Tuning a two-helix minibinder against a plant PCI domain protein

The starting design is a 63-residue minibinder that lays two helices against a mostly helical surface of its target, a PCI domain-containing protein from Pentapetalae. All structures and outcomes here are computed, and none has been measured in the lab.

The target, possibly one domain of the full protein: MEQMQSQAMEHFVIKTISSFSANVLASVLVEATSHRNLFIFSDFFSLSSLQQLKATENCVYLDMLQLFAYGTWSDYKNNAGRLPQLMPDQILKLKQLTVLTLASTYEVLPYDQLMQELDVTNVSELQDFLIDECMYSVQFAACRDLSPANLGSMIQTLSNW

The starting binder: MSEEEARYERHRPLLQEALTAYGRYVKKQQALRAEGGPEYDRKAEAALRAHQEHMAEIIERLR

The predicted pose of the binder on its target:
Amino acid sequence: MEQMQSQAMEHFVIKTISSFSANVLASVLVEATSHRNLFIFSDFFSLSSLQQLKATENCVYLDMLQLFAYGTWSDYKNNAGRLPQLMPDQILKLKQLTVLTLASTYEVLPYDQLMQELDVTNVSELQDFLIDECMYSVQFAACRDLSPANLGSMIQTLSNW
Amino acid sequence: MSEEEARYERHRPLLQEALTAYGRYVKKQQALRAEGGPEYDRKAEAALRAHQEHMAEIIERLR
Repeated sequence: MEQMQSQAMEHFVIKTISSFSANVLASVLVEATSHRNLFIFSDFFSLSSLQQLKATENCVYLDMLQLFAYGTWSDYKNNAGRLPQLMPDQILKLKQLTVLTLASTYEVLPYDQLMQELDVTNVSELQDFLIDECMYSVQFAACRDLSPANLGSMIQTLSNW
Repeated sequence: MSEEEARYERHRPLLQEALTAYGRYVKKQQALRAEGGPEYDRKAEAALRAHQEHMAEIIERLR
């Protein structure tokens, strides 16, 4: 599990560095944020290639990357007008990351809170998601960056960046 | 209670155990990173292996 994440990260670092236009780079980041083995995104911010996005209409993909590094599904919903529309595989990834963030934040995580945060309407749907998309797929072995900054503040910081 | 509902009731404590175990694992990793030192890599790998063994046990019990 850890080795597969390292391999995925290396792959996307190479693709990021090799991206010679903002449109290609945005496409690479969409692929990275939907990848089954990648759950840590903060290391992308050290790559100077991301500067290609700042002065273009693709600057929203920096905000998207910030979301996947530190944010939750609720953060996406509250900031949707400032973010790209997410693909279904990205939505799945963000919900997996949301479970990881909530599980690391609260000692006791009530099902009602988890259902609210994931927009899940019944217990059977919640448990199927936890089993199929978290236990069998992720095994809760992936670590996420756990510096939960305010996403709105981070988006504003990137705008000044 | 239907067979499906009985399965969900059996799975609930196992899933709560997994969520709690993950939170503890993350806090363990954060503590090891803050401590640092020459044994950090060994300790972090040992914590990962112990957590993976715990998750594998829970996964087996979910079947």

The binder's first helix runs from the target's Gln127 and Asp128, across hydrophobic Leu130, Ile131 and Phe140, to the loop around Leu146. Its second helix rests mainly on target Met135. Each step mutates the best design so far, the incumbent, and only steps predicted to be beneficial carry forward.

What happens when binder Tyr22 goes to Phe?

Prediction: Strongly deleterious. This first-helix tyrosine sits against target Leu100, Ala103 and Phe140 and hydrogen-bonds to the Ala142 backbone. With Phe, the binder cannot be placed reliably, so a ring here may need its hydroxyl to anchor it.

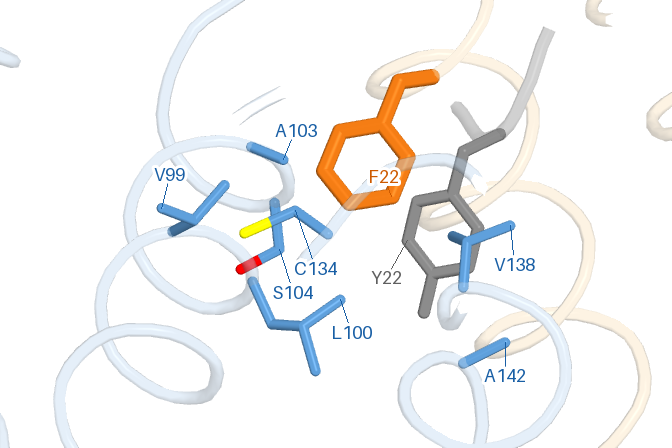
Tyr22 to Phe, with the old side chain gray, the new one orange, and target residues including Leu100, Ala103 and Ala142 blue. Throughout, dashed lines are the polar contacts of just the one model drawn; the description keeps to bonds found in a majority of the models.

What about Tyr22 to Leu?

Prediction: This mutation is beneficial and joins the incumbent. Leucine gives up the hydrogen bond but keeps all three hydrophobic partners, while binder Tyr25 gains a bond to the target's Ala141 backbone. A compact aliphatic side chain may let the helix settle differently.

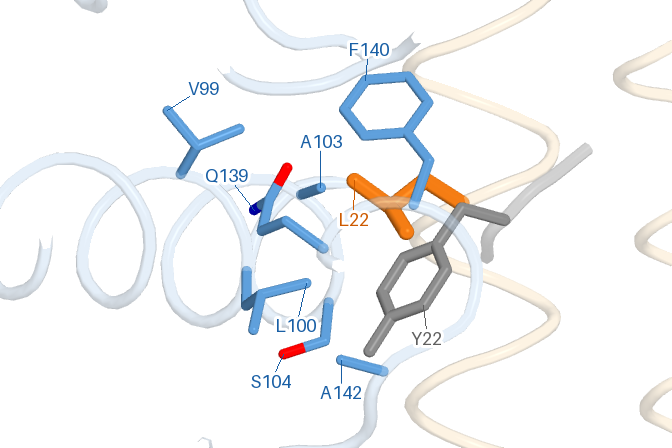
Tyr22 to Leu beside target Leu100, Ala103 and Phe140.

How do Arg12 to Met, Tyr25 to Leu, Leu48 to Met and Leu62 to Ala fare together?

Prediction: The set is highly deleterious. Both methionines retain their predecessors' partners, but Leu25 cannot make the bond to target Ala141, and Ala62 lets go of target Ile131 and Met135. Either loss could be responsible.

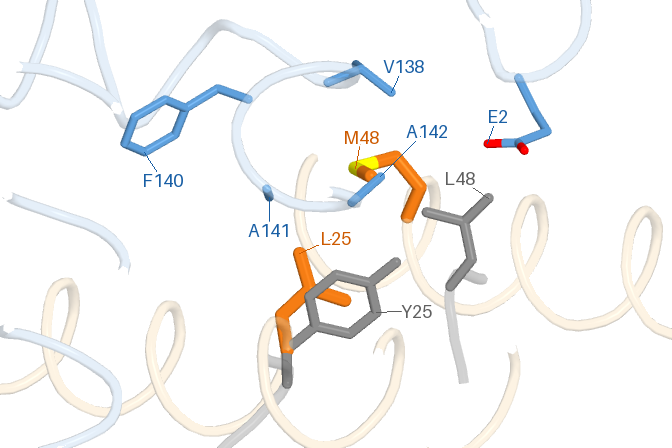
Leu48 to Met and Tyr25 to Leu near target Ala141 and Ala142.

What comes of His11 to Trp, Gln29 to Arg, Gln30 to Val and Leu62 to Phe?

Prediction: Deleterious by a wide margin. Arg29 gains a salt bridge to target Glu2, but Val30 forfeits a hydrogen bond to the target's Arg144 backbone, and binder positions 58 and 62 both leave target Met135. The losses may outweigh the gains.

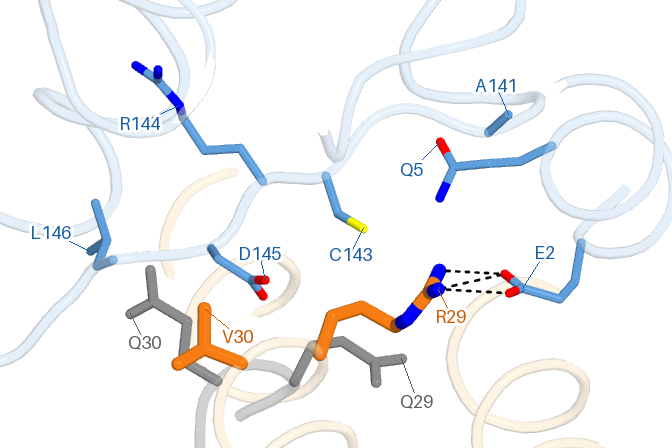
Gln30 to Val and Gln29 to Arg near target Glu2, Cys143 and Arg144.

What if Leu19 goes to Gln and Leu22 to Val?

Prediction: The pair is severely deleterious, and no dependable pose emerges. Leu19 covers target Leu114 and Leu130, so making it polar while shortening position 22 plausibly weakens two hydrophobic anchors at once.

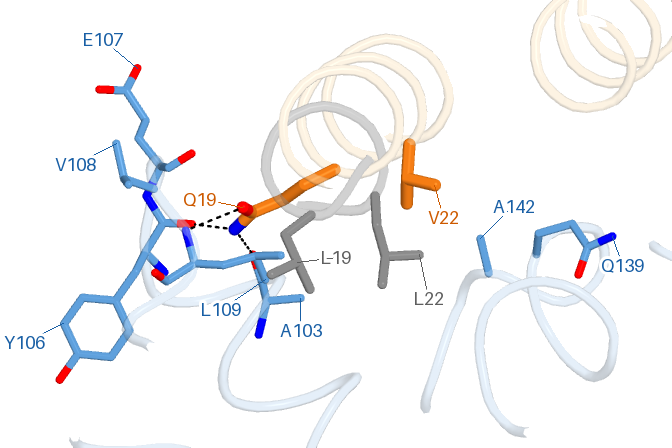
Leu19 to Gln and Leu22 to Val, with target Ala103, Tyr106 and Leu109.

Do His11 to Arg and Arg12 to Glu make a difference?

Prediction: Together they are neutral. Histidine only grazes target Gln127 and Ile131, whereas arginine lies against both and forms a salt bridge with Asp128. Binder position 12 still touches target Tyr111. The contacts do not explain the lack of gain.

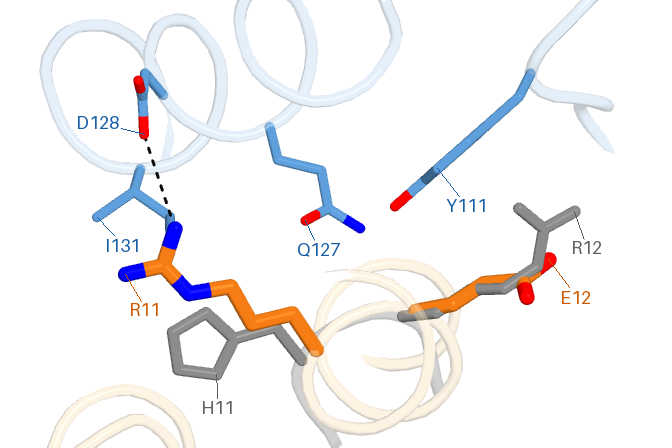
His11 to Arg and Arg12 to Glu beside target Tyr111, Asp128 and Ile131.

And Tyr8 to Arg with His11 to Arg?

Prediction: This pairing is beneficial and becomes the incumbent. Arg11 again bridges to target Asp128, while Arg8 trades contact with target Tyr111 for a hydrogen bond to Ser124. Positive charge may suit this acidic neighborhood, though neither mutation is tested alone.

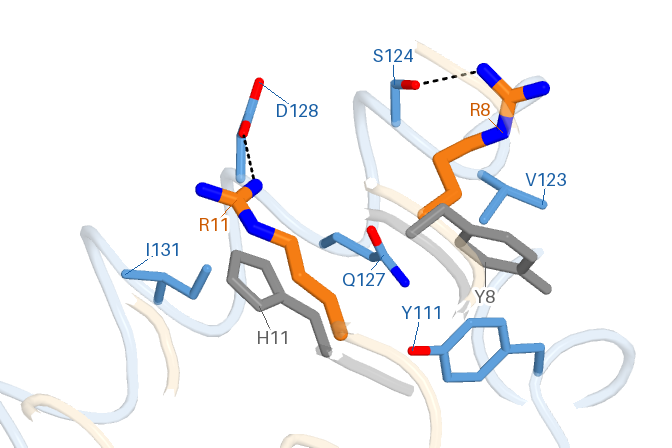
Tyr8 to Arg and His11 to Arg beside target Ser124, Gln127 and Asp128.

What does Ala18 to Phe do?

Prediction: Its effect is neutral. The ring reaches from the first helix to target Cys134 as well as Met135, but binder Met55 loses touch with Met135, perhaps an even trade.

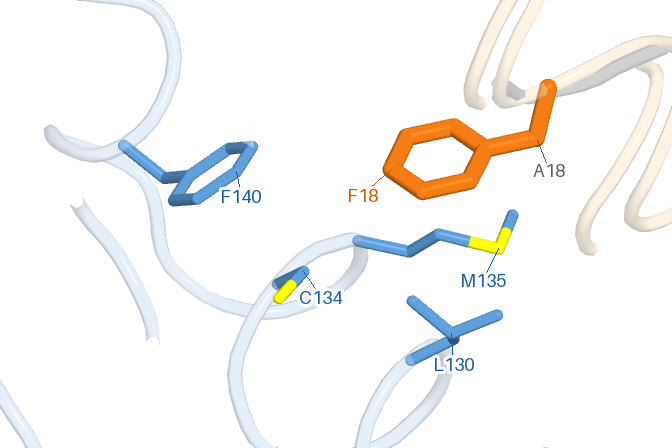
Ala18 to Phe near target Cys134 and Met135.

How about Arg33 to Pro?

Prediction: Deleterious. Arginine leans on target Cys143 and Asp145, while proline holds no lasting contact. Lacking a backbone NH, proline may also disturb the end of the first helix.

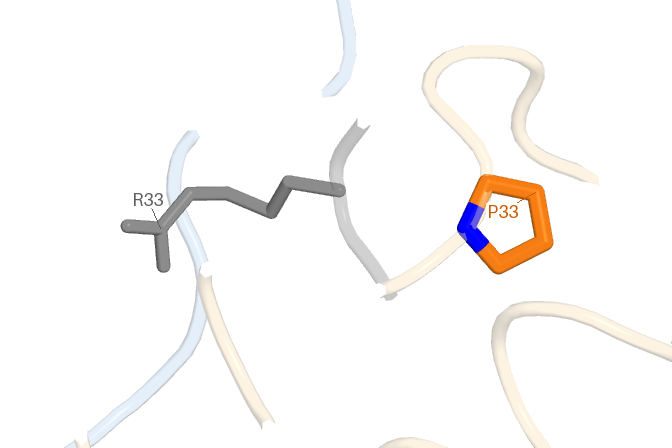
Arg33 to Pro, with the old binder laid onto the new pose and no target residue near enough to draw.

What follows from Leu22 to Ile, Leu48 to Tyr, Met55 to Arg and Ala56 to Ser?

Prediction: The step comes out neutral. Ile22 still finds hydrophobic partners, Tyr48 adds target Ala141, and Ser56 stays off the interface. Arg55 bonds to the backbone of target Met135, but binder Leu62 loses that residue, possibly offsetting the gain.

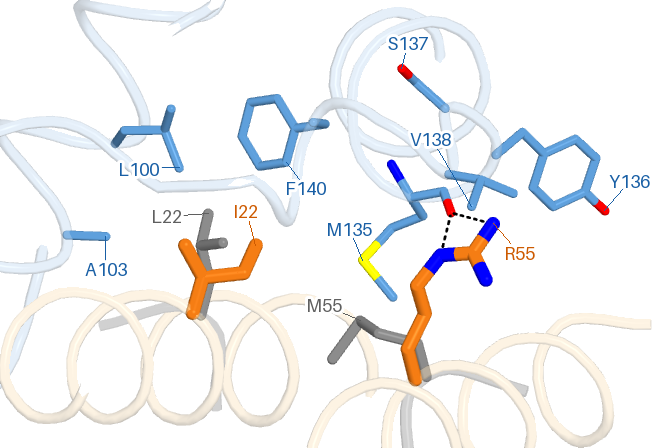
Leu22 to Ile and Met55 to Arg among target Ala103, Met135 and Phe140.

Where do Arg8 to Ile, Ala18 to Phe, Met55 to Ile and Ile59 to Leu lead?

Prediction: The combination is beneficial, and all four carry forward. Ile8 keeps the packing against target Val123, Ser124 and Gln127, while binder Arg7 takes over the Ser124 hydrogen bond. Phe18, Ile55 and Leu59 gather around target Met135 and add its neighbors Cys134 and Tyr136. Phe18 alone is predicted to be neutral, so the gain appears to need at least one of the others.

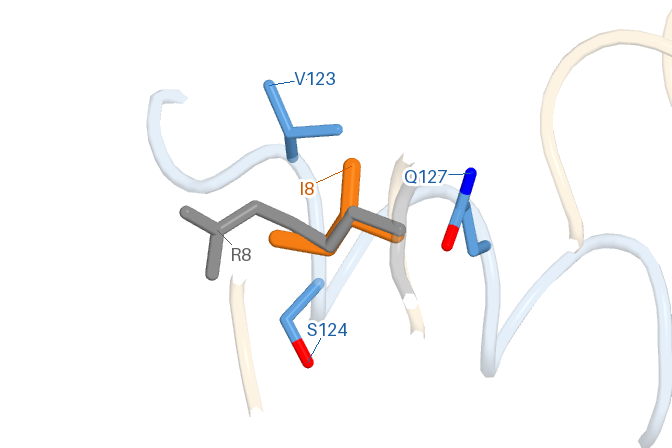
Arg8 to Ile against target Val123, Ser124 and Gln127.

Does Leu15 to Val matter?

Prediction: It is neutral. Valine keeps target Ile131 and swaps Gln127 for Tyr111, Leu130 and Met135, but binder Ile8 and Leu19 each lose a packing partner. Contact along the first helix seems merely redistributed.

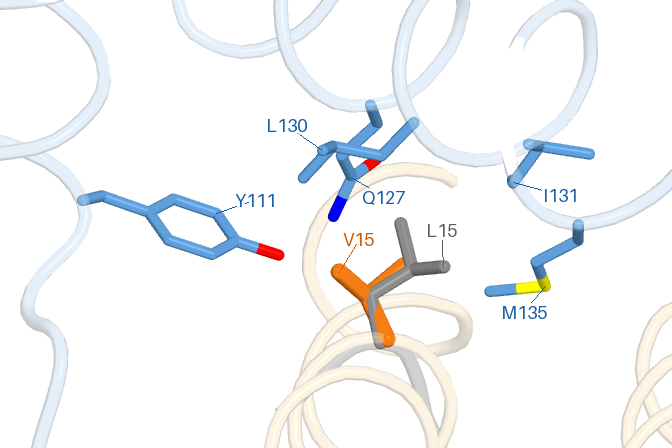
Leu15 to Val among target Tyr111, Leu130 and Ile131.

What of Leu22 to Phe with Gln29 to Lys?

Prediction: These two are deleterious. Phe22 leaves target Ala103 and reaches Ala141 and Cys143, the latter also touched by binder Lys29. The earlier phenylalanine result casts suspicion on the ring, although this step does not isolate it.

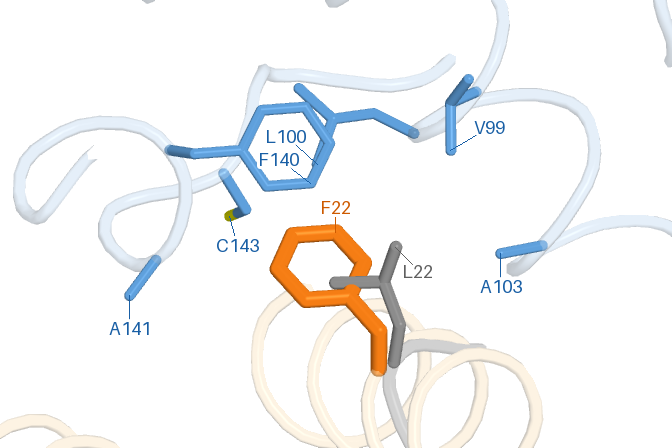
Leu22 to Phe beside target Leu100, Ala103 and Phe140.

How does Arg12 to Lys compare?

Prediction: The swap is neutral. Both long, positive side chains rest on target Tyr111, a contact that methionine and glutamate also make.

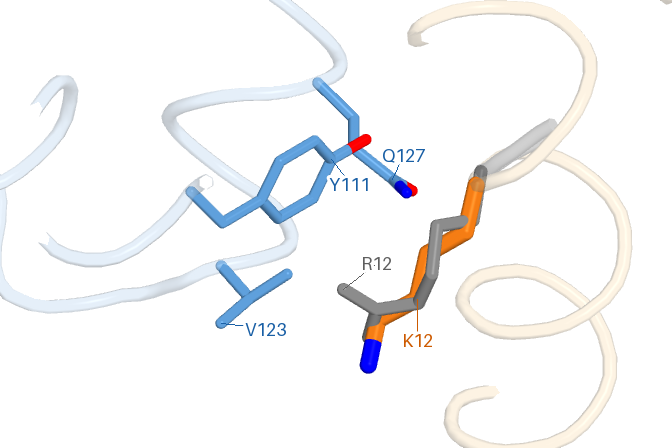
Arg12 to Lys next to target Tyr111.

What happens with Arg11 to His, Phe18 to Ala, Gln29 to Met and Arg33 to Glu?

Prediction: The net effect is deleterious. The two reversions surrender the salt bridge to target Asp128 and the contact with Cys134, a likely cost. Met29 picks up target Cys143, while Glu33 sits clear of a loop that arginine only brushes.

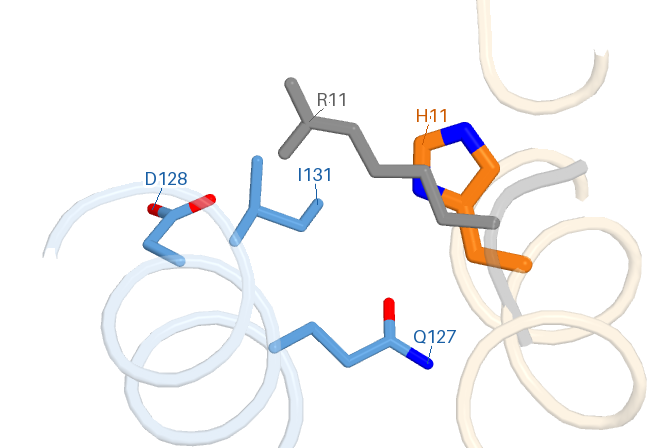
Arg11 to His near target Gln127, Asp128 and Ile131.

And Leu15 to Phe, Leu19 to Lys, Glu45 to Phe and Leu48 to Pro?

Prediction: This step is strongly deleterious. Phe15 gains partners, but Lys19 abandons target Leu114 and Leu130 for the stretch around Glu107, and binder Arg11 loses its salt bridge. Replacing Glu45 removes a like charge near target Glu2, yet Pro48 may kink the second helix. No single cause can be separated out.

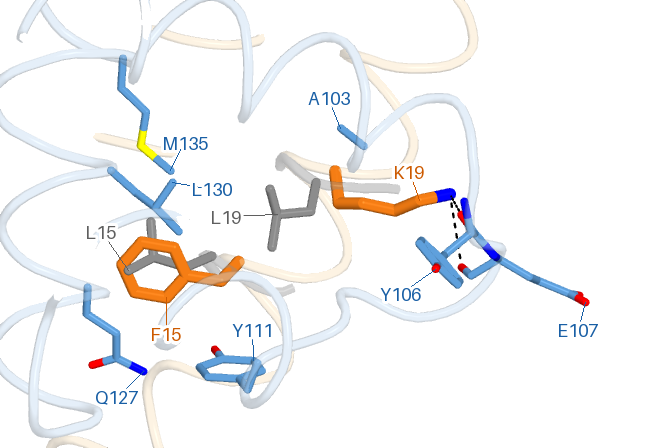
Leu15 to Phe and Leu19 to Lys among target Tyr106, Glu107 and Leu130.

The best design, predicted to be far better than the start, carries Tyr8 to Ile, His11 to Arg, Ala18 to Phe, Tyr22 to Leu, Met55 to Ile and Ile59 to Leu.

Its sequence: MSEEEARIERRRPLLQEFLTALGRYVKKQQALRAEGGPEYDRKAEAALRAHQEHIAEILERLR

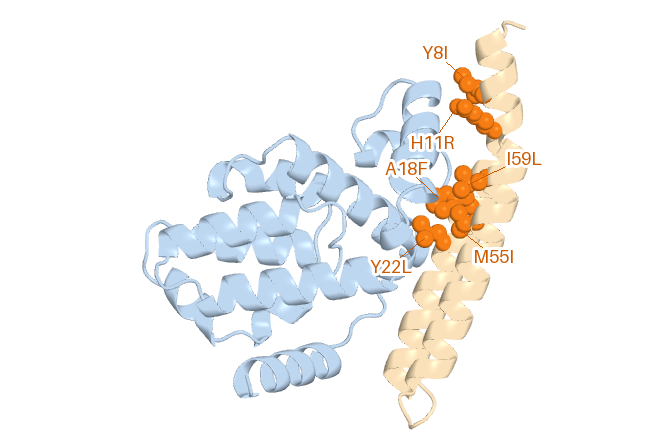
The final complex, with the target pale blue, the binder pale orange and side chains that differ from the start as orange spheres.

Against this target, the predictions favor a hydrophobic stripe with polar contacts at its ends. Binder position 22 does best with leucine against target Leu100, Ala103 and Phe140, and aliphatic residues at 15 and 19 continue the stripe. Nonpolar side chains at 18, 55, 58, 59 and 62 surround target Met135. At one end, the favored design sets Ile8 against target Val123 and pairs Arg11 with target Asp128. At the other, Tyr25 bonds to the target's Ala141 backbone. Position 12 accepts lysine, and 15 accepts valine.

The predictions disfavor phenylalanine at 22 and proline at 33. Less certainly, because those mutations come in groups, they also argue against polar residues at 19 and against replacing Tyr25 or Leu62.